The target is a MerR family transcriptional regulator from a Deltaproteobacteria bacterium, possibly a single domain of the full protein. Its site is a mostly helical surface, where leucine, isoleucine and methionine side chains lie between a short loop and a group of charged and polar residues. The binder is a 117-residue nanobody, numbered sequentially along its chain. Nothing has been tested at the bench, so every structure and binding outcome here is a computed prediction.

Target sequence: MRFYSRTEIIKLLEIDDGFVEALEREDIVAPDAPARETGEFSEQMLERVRVAYNLVHDLEVNLPGVAIIVQMREEMSGLRHRLEGLLNDLRESSTDR

Starting nanobody: QVQLQESGGGLVEAGGSLRLSCLGSGLGGNFRHMGWFRQAPGKEREFVASIRWSDGRTNYADSVKGRFTISRDNAKNTVYLQMSSLKPEDTAVYYCAGLDDNYEIVWGQGTQVTVSS

A model of the two together, with the target as the first chain:
């Protein structure tokens, strides 16, 4: 599992230094790395920053609106993951024959 | 191509009502969430209301709770925003938004709502 520093996120996404800090203040993004890791943010948090930047930069969506959109996306992603697991279980059962 | 088309905007006096409609069309137009955002001149685009397609659960910005109602018509792939007790600060371009099966957000072109005092 990969973890990213604030500096790496800024470089990867080509964004302002303060943008990640603003997302943290709004509780949209948080450090979620295990205590022993030197990186701070998971790929999930990197994706949140990417989505947030596009919404703010391209469409001028305010940060509370960004939070709503991010929450909806991740609710959908969780459901898709569970459904894909169920479908894989069913496929494995049919091939046992 | 997936598209969202708003309608129902216009000029209305304060205290009045207006109903906005948003029709989804195009291939792959299966939205899991639909909703409304708005943007007043010189301001950021802000959340107004949303509806989850699977069970109809709604969410509202505090500024519109009790005055606005979001609803849907699954048969027509349409979402509505019933606006009541309108105030001059509700003046904005209202955008329909939809979040599809691929986690992509689709935006409409916007419809102007102007509330005169």
């Amino acid at each position: 599992m990969r973890f990213y520093s604030r500096t790496e996120i800024i470089k990867l996404l080509e964004i302002d230094d303060g943008f990640v800090e603003a997302l943290e203040r709004e509780d949209i993004v948080a450090p979620d790395a295990p205590a022993r890791e030197t990186g701070e943010f998971s790929e999930q948090m990197l994706e949140r920053v990417r989505v947030a930047y596009n919404l703010v930069h391209d469409l001028e969506v305010n940060l509370p609106g960004v939070a709503i959109i991010v929450q909806m996306r991740e609710e959908m992603s969780g459901l898709r993951h569970r459904l894909e697991g169920l479908l894989n279980d069913l496929r494995e059962s049919s091939t046992d024959r | 191509q997936v598209q969202l088309q708003e309608s129902g905007g216009g000029l209305v006096e304060a205290g009045g009502s207006l109903r906005l409609s948003c029709l989804g069309s195009g291939l792959g137009g299966n939205f899991r969430h639909m909703g409304w955002f708005r943007q007043a001149p010189g301001k950021e685009r802000e959340f107004v209301a949303s509806i989850r397609w699977s069970d109809g659960r709604t969410n509202y910005a505090d500024s519109v709770k009790g005055r606005f109602t979001i609803s849907r018509d699954n048969a027509k792939n349409t979402v509505y925003l019933q606006m009541s007790s309108l105030k001059p600060e509700d003046t904005a371009v209202y955008y329909c938004a939809g979040l599809d099966d691929n986690y992509e957000i689709v935006w409409g072109q916007g419809t102007q709502v102007t509330v005169s005092s």

At the outset, the binder's framework covers the target from L59 to I69, while its CDR loops reach target M72 through R80. Each candidate is built from, and compared with, the parent sequence, meaning the best design so far.

L99Y+Y103N alters CDR3, where L99 rests against target M72, R73 and M76. Y103 lies along target M76, S77 and R80 and makes a backbone hydrogen bond to R73. In the model, the pair appears to impair binding. Y99 keeps the leucine's partners, but N103 retains only M76 and loses the hydrogen bond. Asparagine may be too small and polar to cover this stretch of helix, though the tyrosine could also contribute.

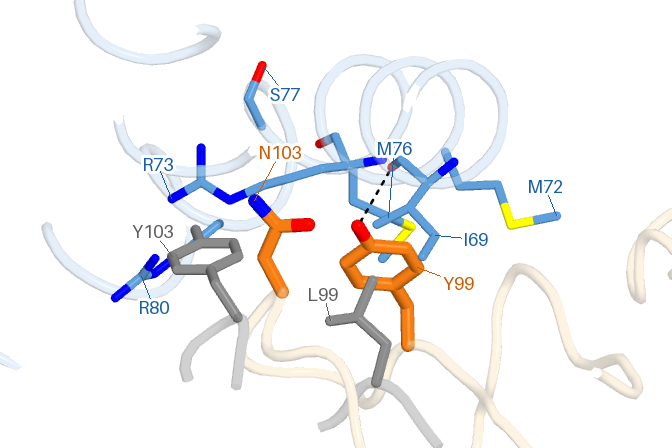
L99Y+Y103N near target M72, R73, M76 and R80, with old side chains gray, new ones orange and target residues blue. Only one of the repeated predictions is pictured each time, with dashes for its possible hydrogen bonds; a bond that most other predictions lack is treated as absent in the text.

S50A+R52T+L99K combines the replacement of L99 with two in CDR2, where S50 grazes target M72 and R52 forms a salt bridge with target E75. Interaction with the target is predicted to be strongly disfavoured, and no reliable pose emerges. Threonine cannot make the salt bridge, and lysine brings a charge between methionines and close to target R73; either could be costly.

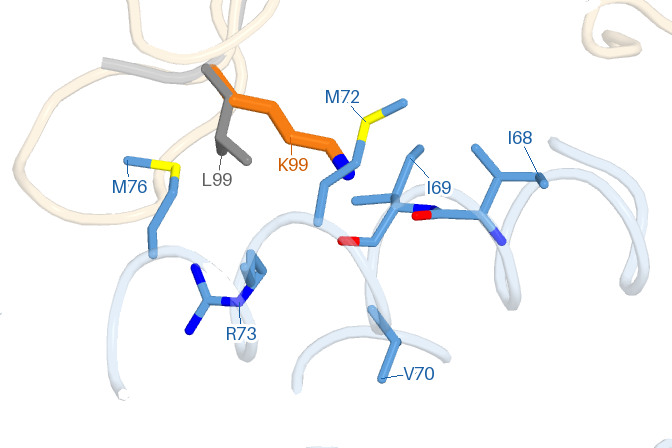
L99K laid onto the parent's pose, beside target M72, R73 and M76.

N59V+Y103F replaces a CDR2 asparagine that only brushes target I68 and removes the hydroxyl from Y103, the residue along target M76, S77 and R80. With both in place, predicted binding is about the same as for the parent sequence, which is retained. V59 makes no lasting contact, while F103 preserves all of the tyrosine's, suggesting that the hydroxyl adds little.

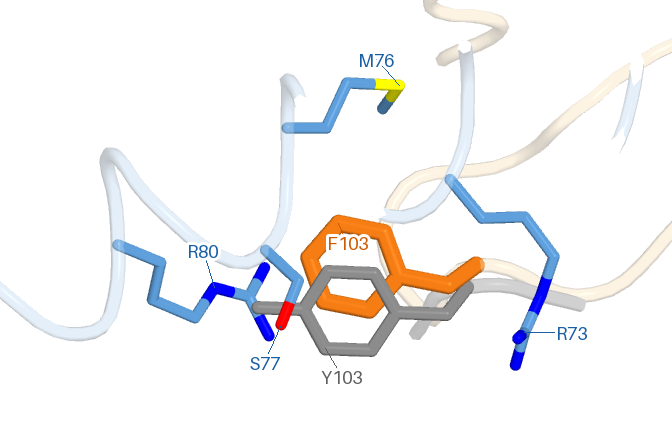
Y103F beside target R73, M76, S77 and R80.

L99Y+Y103I changes the two CDR3 residues that share target R73 and M76. The expected effect on affinity is detrimental. Y99 adds packing against target I69 and a hydrogen bond to its backbone, while I103 keeps the tyrosine's packing partners but loses the bond to R73. The bulkier residue at 99 may shift the loop, so that extra contacts need not mean a better fit.

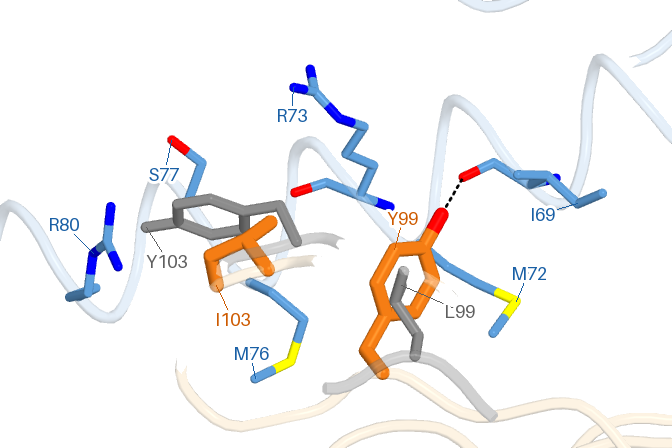
L99Y+Y103I beside target I69, M72, R73, M76 and R80.

L99D+Y103F puts an acid in place of the leucine that touches target M72, R73 and M76, and again trims the neighbouring tyrosine. Set against the parent sequence, this candidate is a weaker predicted binder. D99 reaches only M76, and F103 only M76 and R80. Since Y103F is tolerated alongside N59V, suspicion falls on the aspartate, a poor partner for methionines.

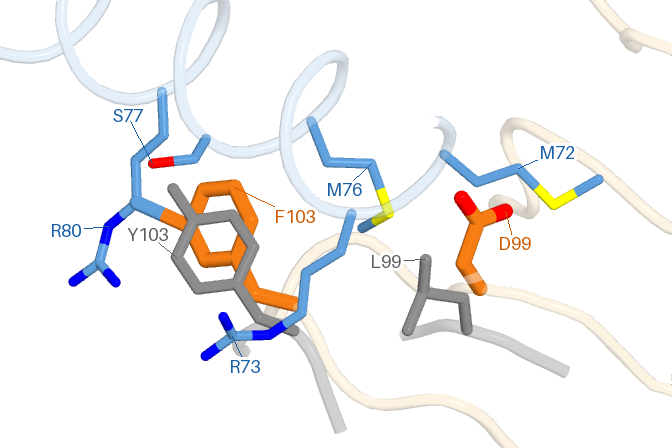
L99D+Y103F beside target M72, R73, M76 and R80.

R52G+L99S+Y103W removes the arginine paired with target E75, shrinks the leucine against M72 and enlarges the ring along M76. This combination appears to impair binding in the model. G52 has no steady partner, although binder R57 takes over the salt bridge. S99 hardly reaches M76, and W103 packs on M76, S77 and R80 without the bond to R73. The substitute bridge and larger ring apparently do not offset the losses.

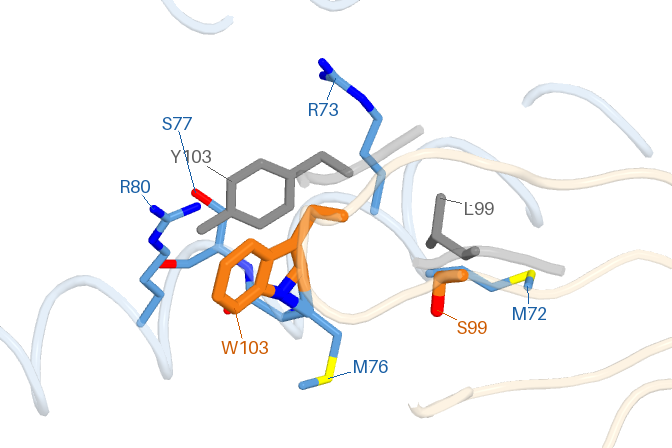
L99S+Y103W beside target M72, R73, M76 and R80.

H33Y+S50N replaces the CDR1 histidine lying against target M72 and M76, together with the serine at the edge of M72. Under this variant, interaction is expected to be heavily disfavoured. The model cannot place the binder with confidence, so there are no contacts to explain the result. A tyrosine crowding the methionines is one possibility.

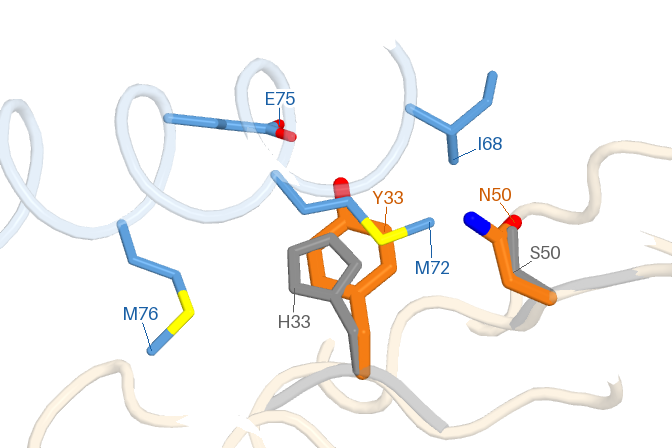
H33Y+S50N laid onto the parent's pose, near target I68, M72, E75 and M76.

L99S+Y103F+I105W changes both CDR3 residues on target M76, plus I105, which touches target I69. With these in place, modelled binding roughly matches that of the parent sequence, which stays. S99 is nearly out of contact, F103 holds only M76 and R80, and binder R45 loses target L59. W105, however, spans I69 and M72, and may restore some of the hydrophobic cover that the leucine supplied.

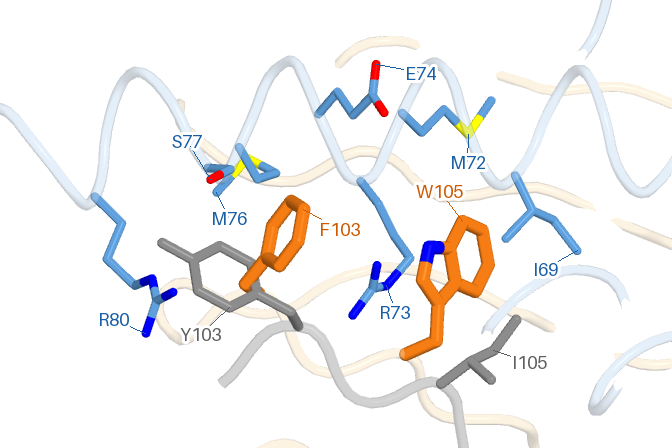
Y103F+I105W beside target I69, M72, M76 and R80.

D100N+Y103R neutralises a CDR3 aspartate that skims target M76 and puts arginine in place of the tyrosine along M76, S77 and R80. The predicted effect on affinity is beneficial, and both replacements enter the parent sequence. N100 remains marginal. R103 keeps the backbone bond to target R73, packs on R73, M76 and S77, and adds a hydrogen bond to S77. Its long side chain and polar tip may outweigh the like charge of nearby R73, but its share cannot be separated from that of D100N.

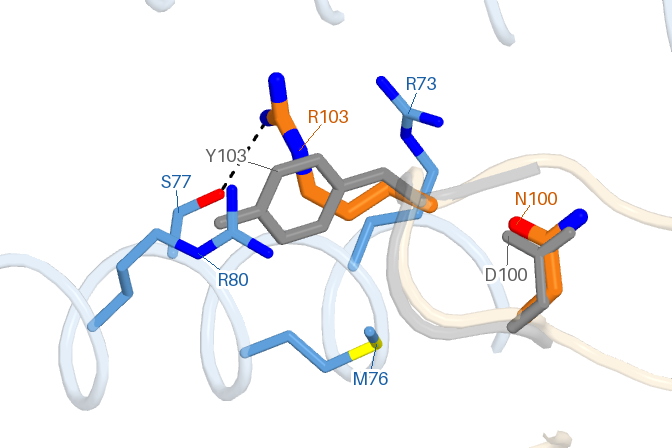
D100N+Y103R beside target R73, M76, S77 and R80.

S50Y+R103M enlarges the serine that grazes target M72 and replaces the arginine bonded to target R73 and S77. Against the new parent sequence, this candidate is a much weaker predicted binder, with no dependable pose. A rigid ring may not fit at 50, and methionine cannot reproduce arginine's side-chain hydrogen bonding, but neither explanation is tested alone.

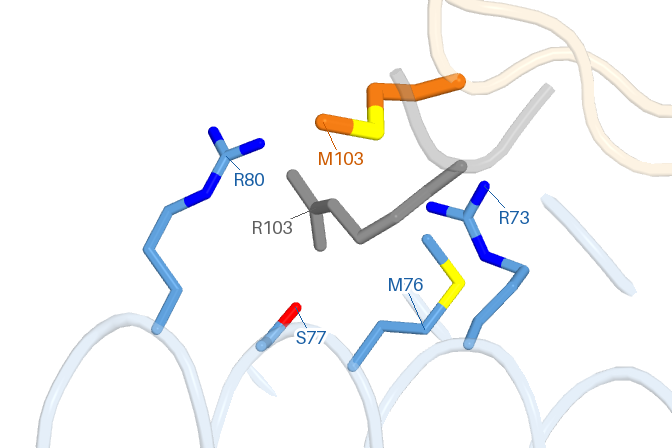
R103M laid onto the parent's pose, beside target R73, M76, S77 and R80.

W53V+L99D+R103F replaces a CDR2 tryptophan with no steady target contact, the leucine on target M72, R73 and M76, and the arginine bonded to S77. The trio appears to impair predicted binding severely. V53 stays out of contact, D99 touches only M76, and F103 keeps the backbone bond to R73 and packs on M76 and R80 but loses S77. Binder H33 gains a hydrogen bond to target E75, which probably cannot make up for the thinner CDR3 packing.

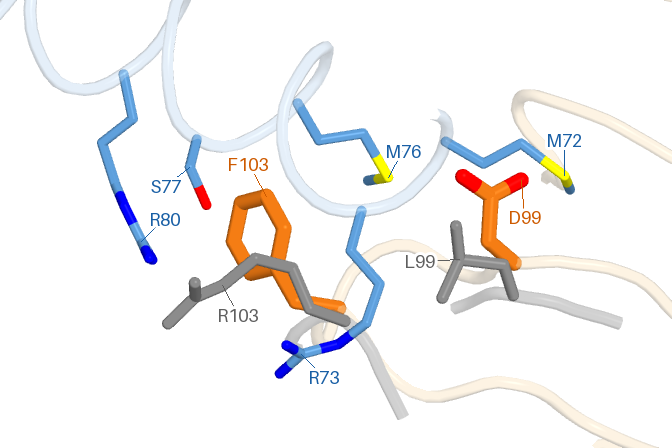
L99D+R103F beside target M72, R73, M76 and R80.

R52A+L99W removes the partner of target E75 and enlarges the leucine on M72, R73 and M76. Under this variant, the modelled interaction is strongly disfavoured. A52 makes no stable contact, and binder R57 again steps in at E75. W99 gains target I69 but leaves M76, and binder R103 loses its backbone bond to R73, which suggests that the large ring displaces CDR3.

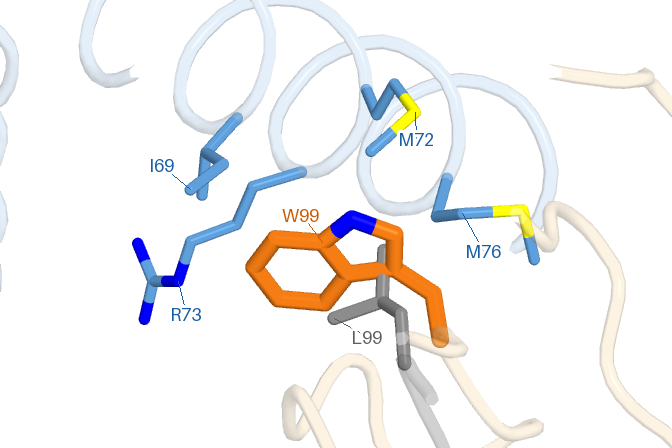
L99W beside target I69, M72, R73 and M76.

R32T+S50K+R103I changes a residue in each CDR: R32 against target M76, S50 at the edge of M72, and R103 along R73, M76 and S77. With these in place, predicted binding is stronger than for the parent sequence, and all three are carried forward. T32 still touches M76, and K50 packs against target I68 and M72. I103 keeps the backbone bond and covers R73, M76, S77 and R80. Lysine's flexible chain may fill space that serine leaves open, while isoleucine removes a like charge beside R73. The gain belongs to the set.

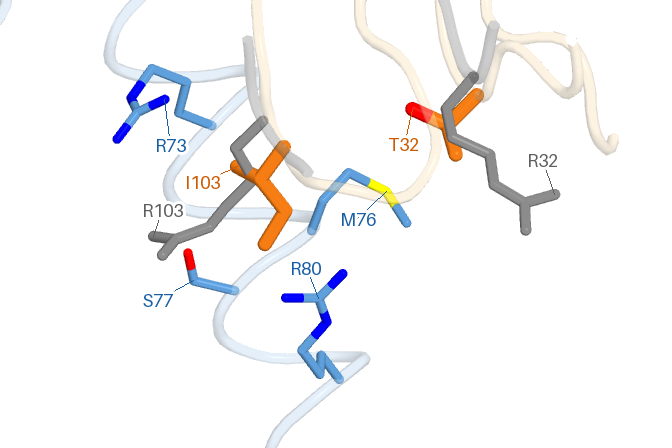
R32T+R103I beside target R73, M76, S77 and R80.

L99H+I103V makes the residue on target M72, R73 and M76 more polar and shortens the isoleucine spanning R73 to R80. The expected effect on affinity is highly detrimental. H99 keeps the same neighbours, but V103 only skims R73 and R80 and loses the backbone bond. Binder D101 picks up target M76 as binder H33 loses it. Valine may be too short here, and histidine may suit the methionines less well than leucine.

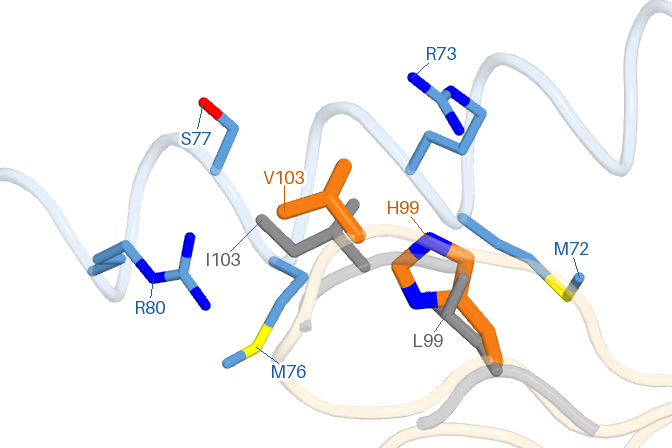
L99H+I103V beside target M72, R73, M76 and R80.

D101E+N102Y+I103F rewrites a stretch of CDR3 in which D101 makes a backbone hydrogen bond with target R80, N102 brushes R80, and I103 lies along the helix. Set against the parent sequence, the candidate is predicted to bind far more weakly, and its placement is uncertain. Enlarging consecutive residues could disturb the loop, but there are no contacts to confirm this.

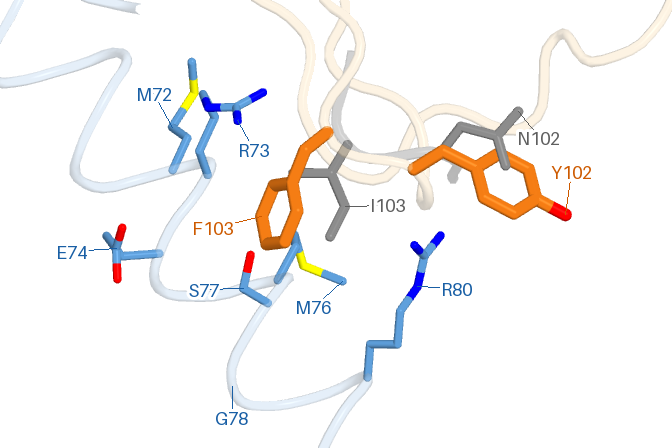
N102Y+I103F laid onto the parent's pose, near target R73, M76, S77 and R80.

L99D+E104R introduces an acid at the leucine on target M72, R73 and M76, and reverses the charge of a CDR3 glutamate that just reaches R73. In the model, this appears to impair binding greatly, leaving no trustworthy pose. Aspartate among methionines and arginine near another arginine are both plausible causes.

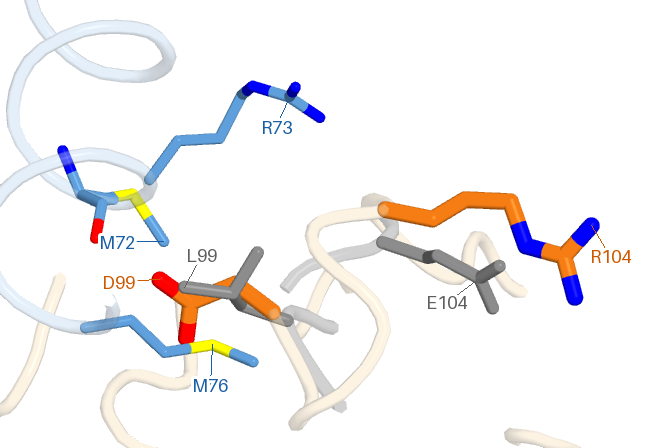
L99D+E104R beside target M72, R73 and M76.

The best design carries R32T+S50K+D100N+Y103I relative to the start. It is predicted to bind far better than the starting nanobody, and its modelled interface is confident.

Final nanobody: QVQLQESGGGLVEAGGSLRLSCLGSGLGGNFTHMGWFRQAPGKEREFVAKIRWSDGRTNYADSVKGRFTISRDNAKNTVYLQMSSLKPEDTAVYYCAGLNDNIEIVWGQGTQVTVSS

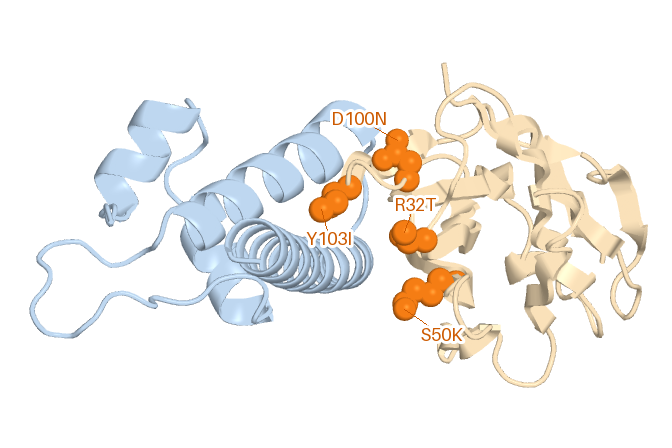
The final complex, with the target pale blue, the binder pale orange and side chains that differ from the start as orange spheres.

For this target, the predictions favor hydrophobic cover over I68, I69, M72 and M76, with polar contacts around it. The binder's framework supplies a base that no candidate replaces: F37, F47 and W107 cover the nonpolar surface, Q39 hydrogen bonds to target E60, and R45 pairs its backbone with target E60 and N62. In the CDRs, the preferred arrangement has H33 and T32 against target M76, R52 bridging to target E75, and leucine at 99. Every candidate that replaces L99 fares worse, except the one that also brings in W105.

Binder position 103 is best served by a side chain able to lie along the helix, ideally with its backbone bonded to target R73. Isoleucine and arginine both appear in improved designs, though their success depends on the accompanying replacements. At 50, lysine packing on target I68 and M72 is favored, whereas candidates with alanine, asparagine or tyrosine lose a reliable pose. The predictions argue against charged or bulky residues at 99, asparagine or valine at 103, and removal of R52, although each of these lessons comes from replacements made in combination.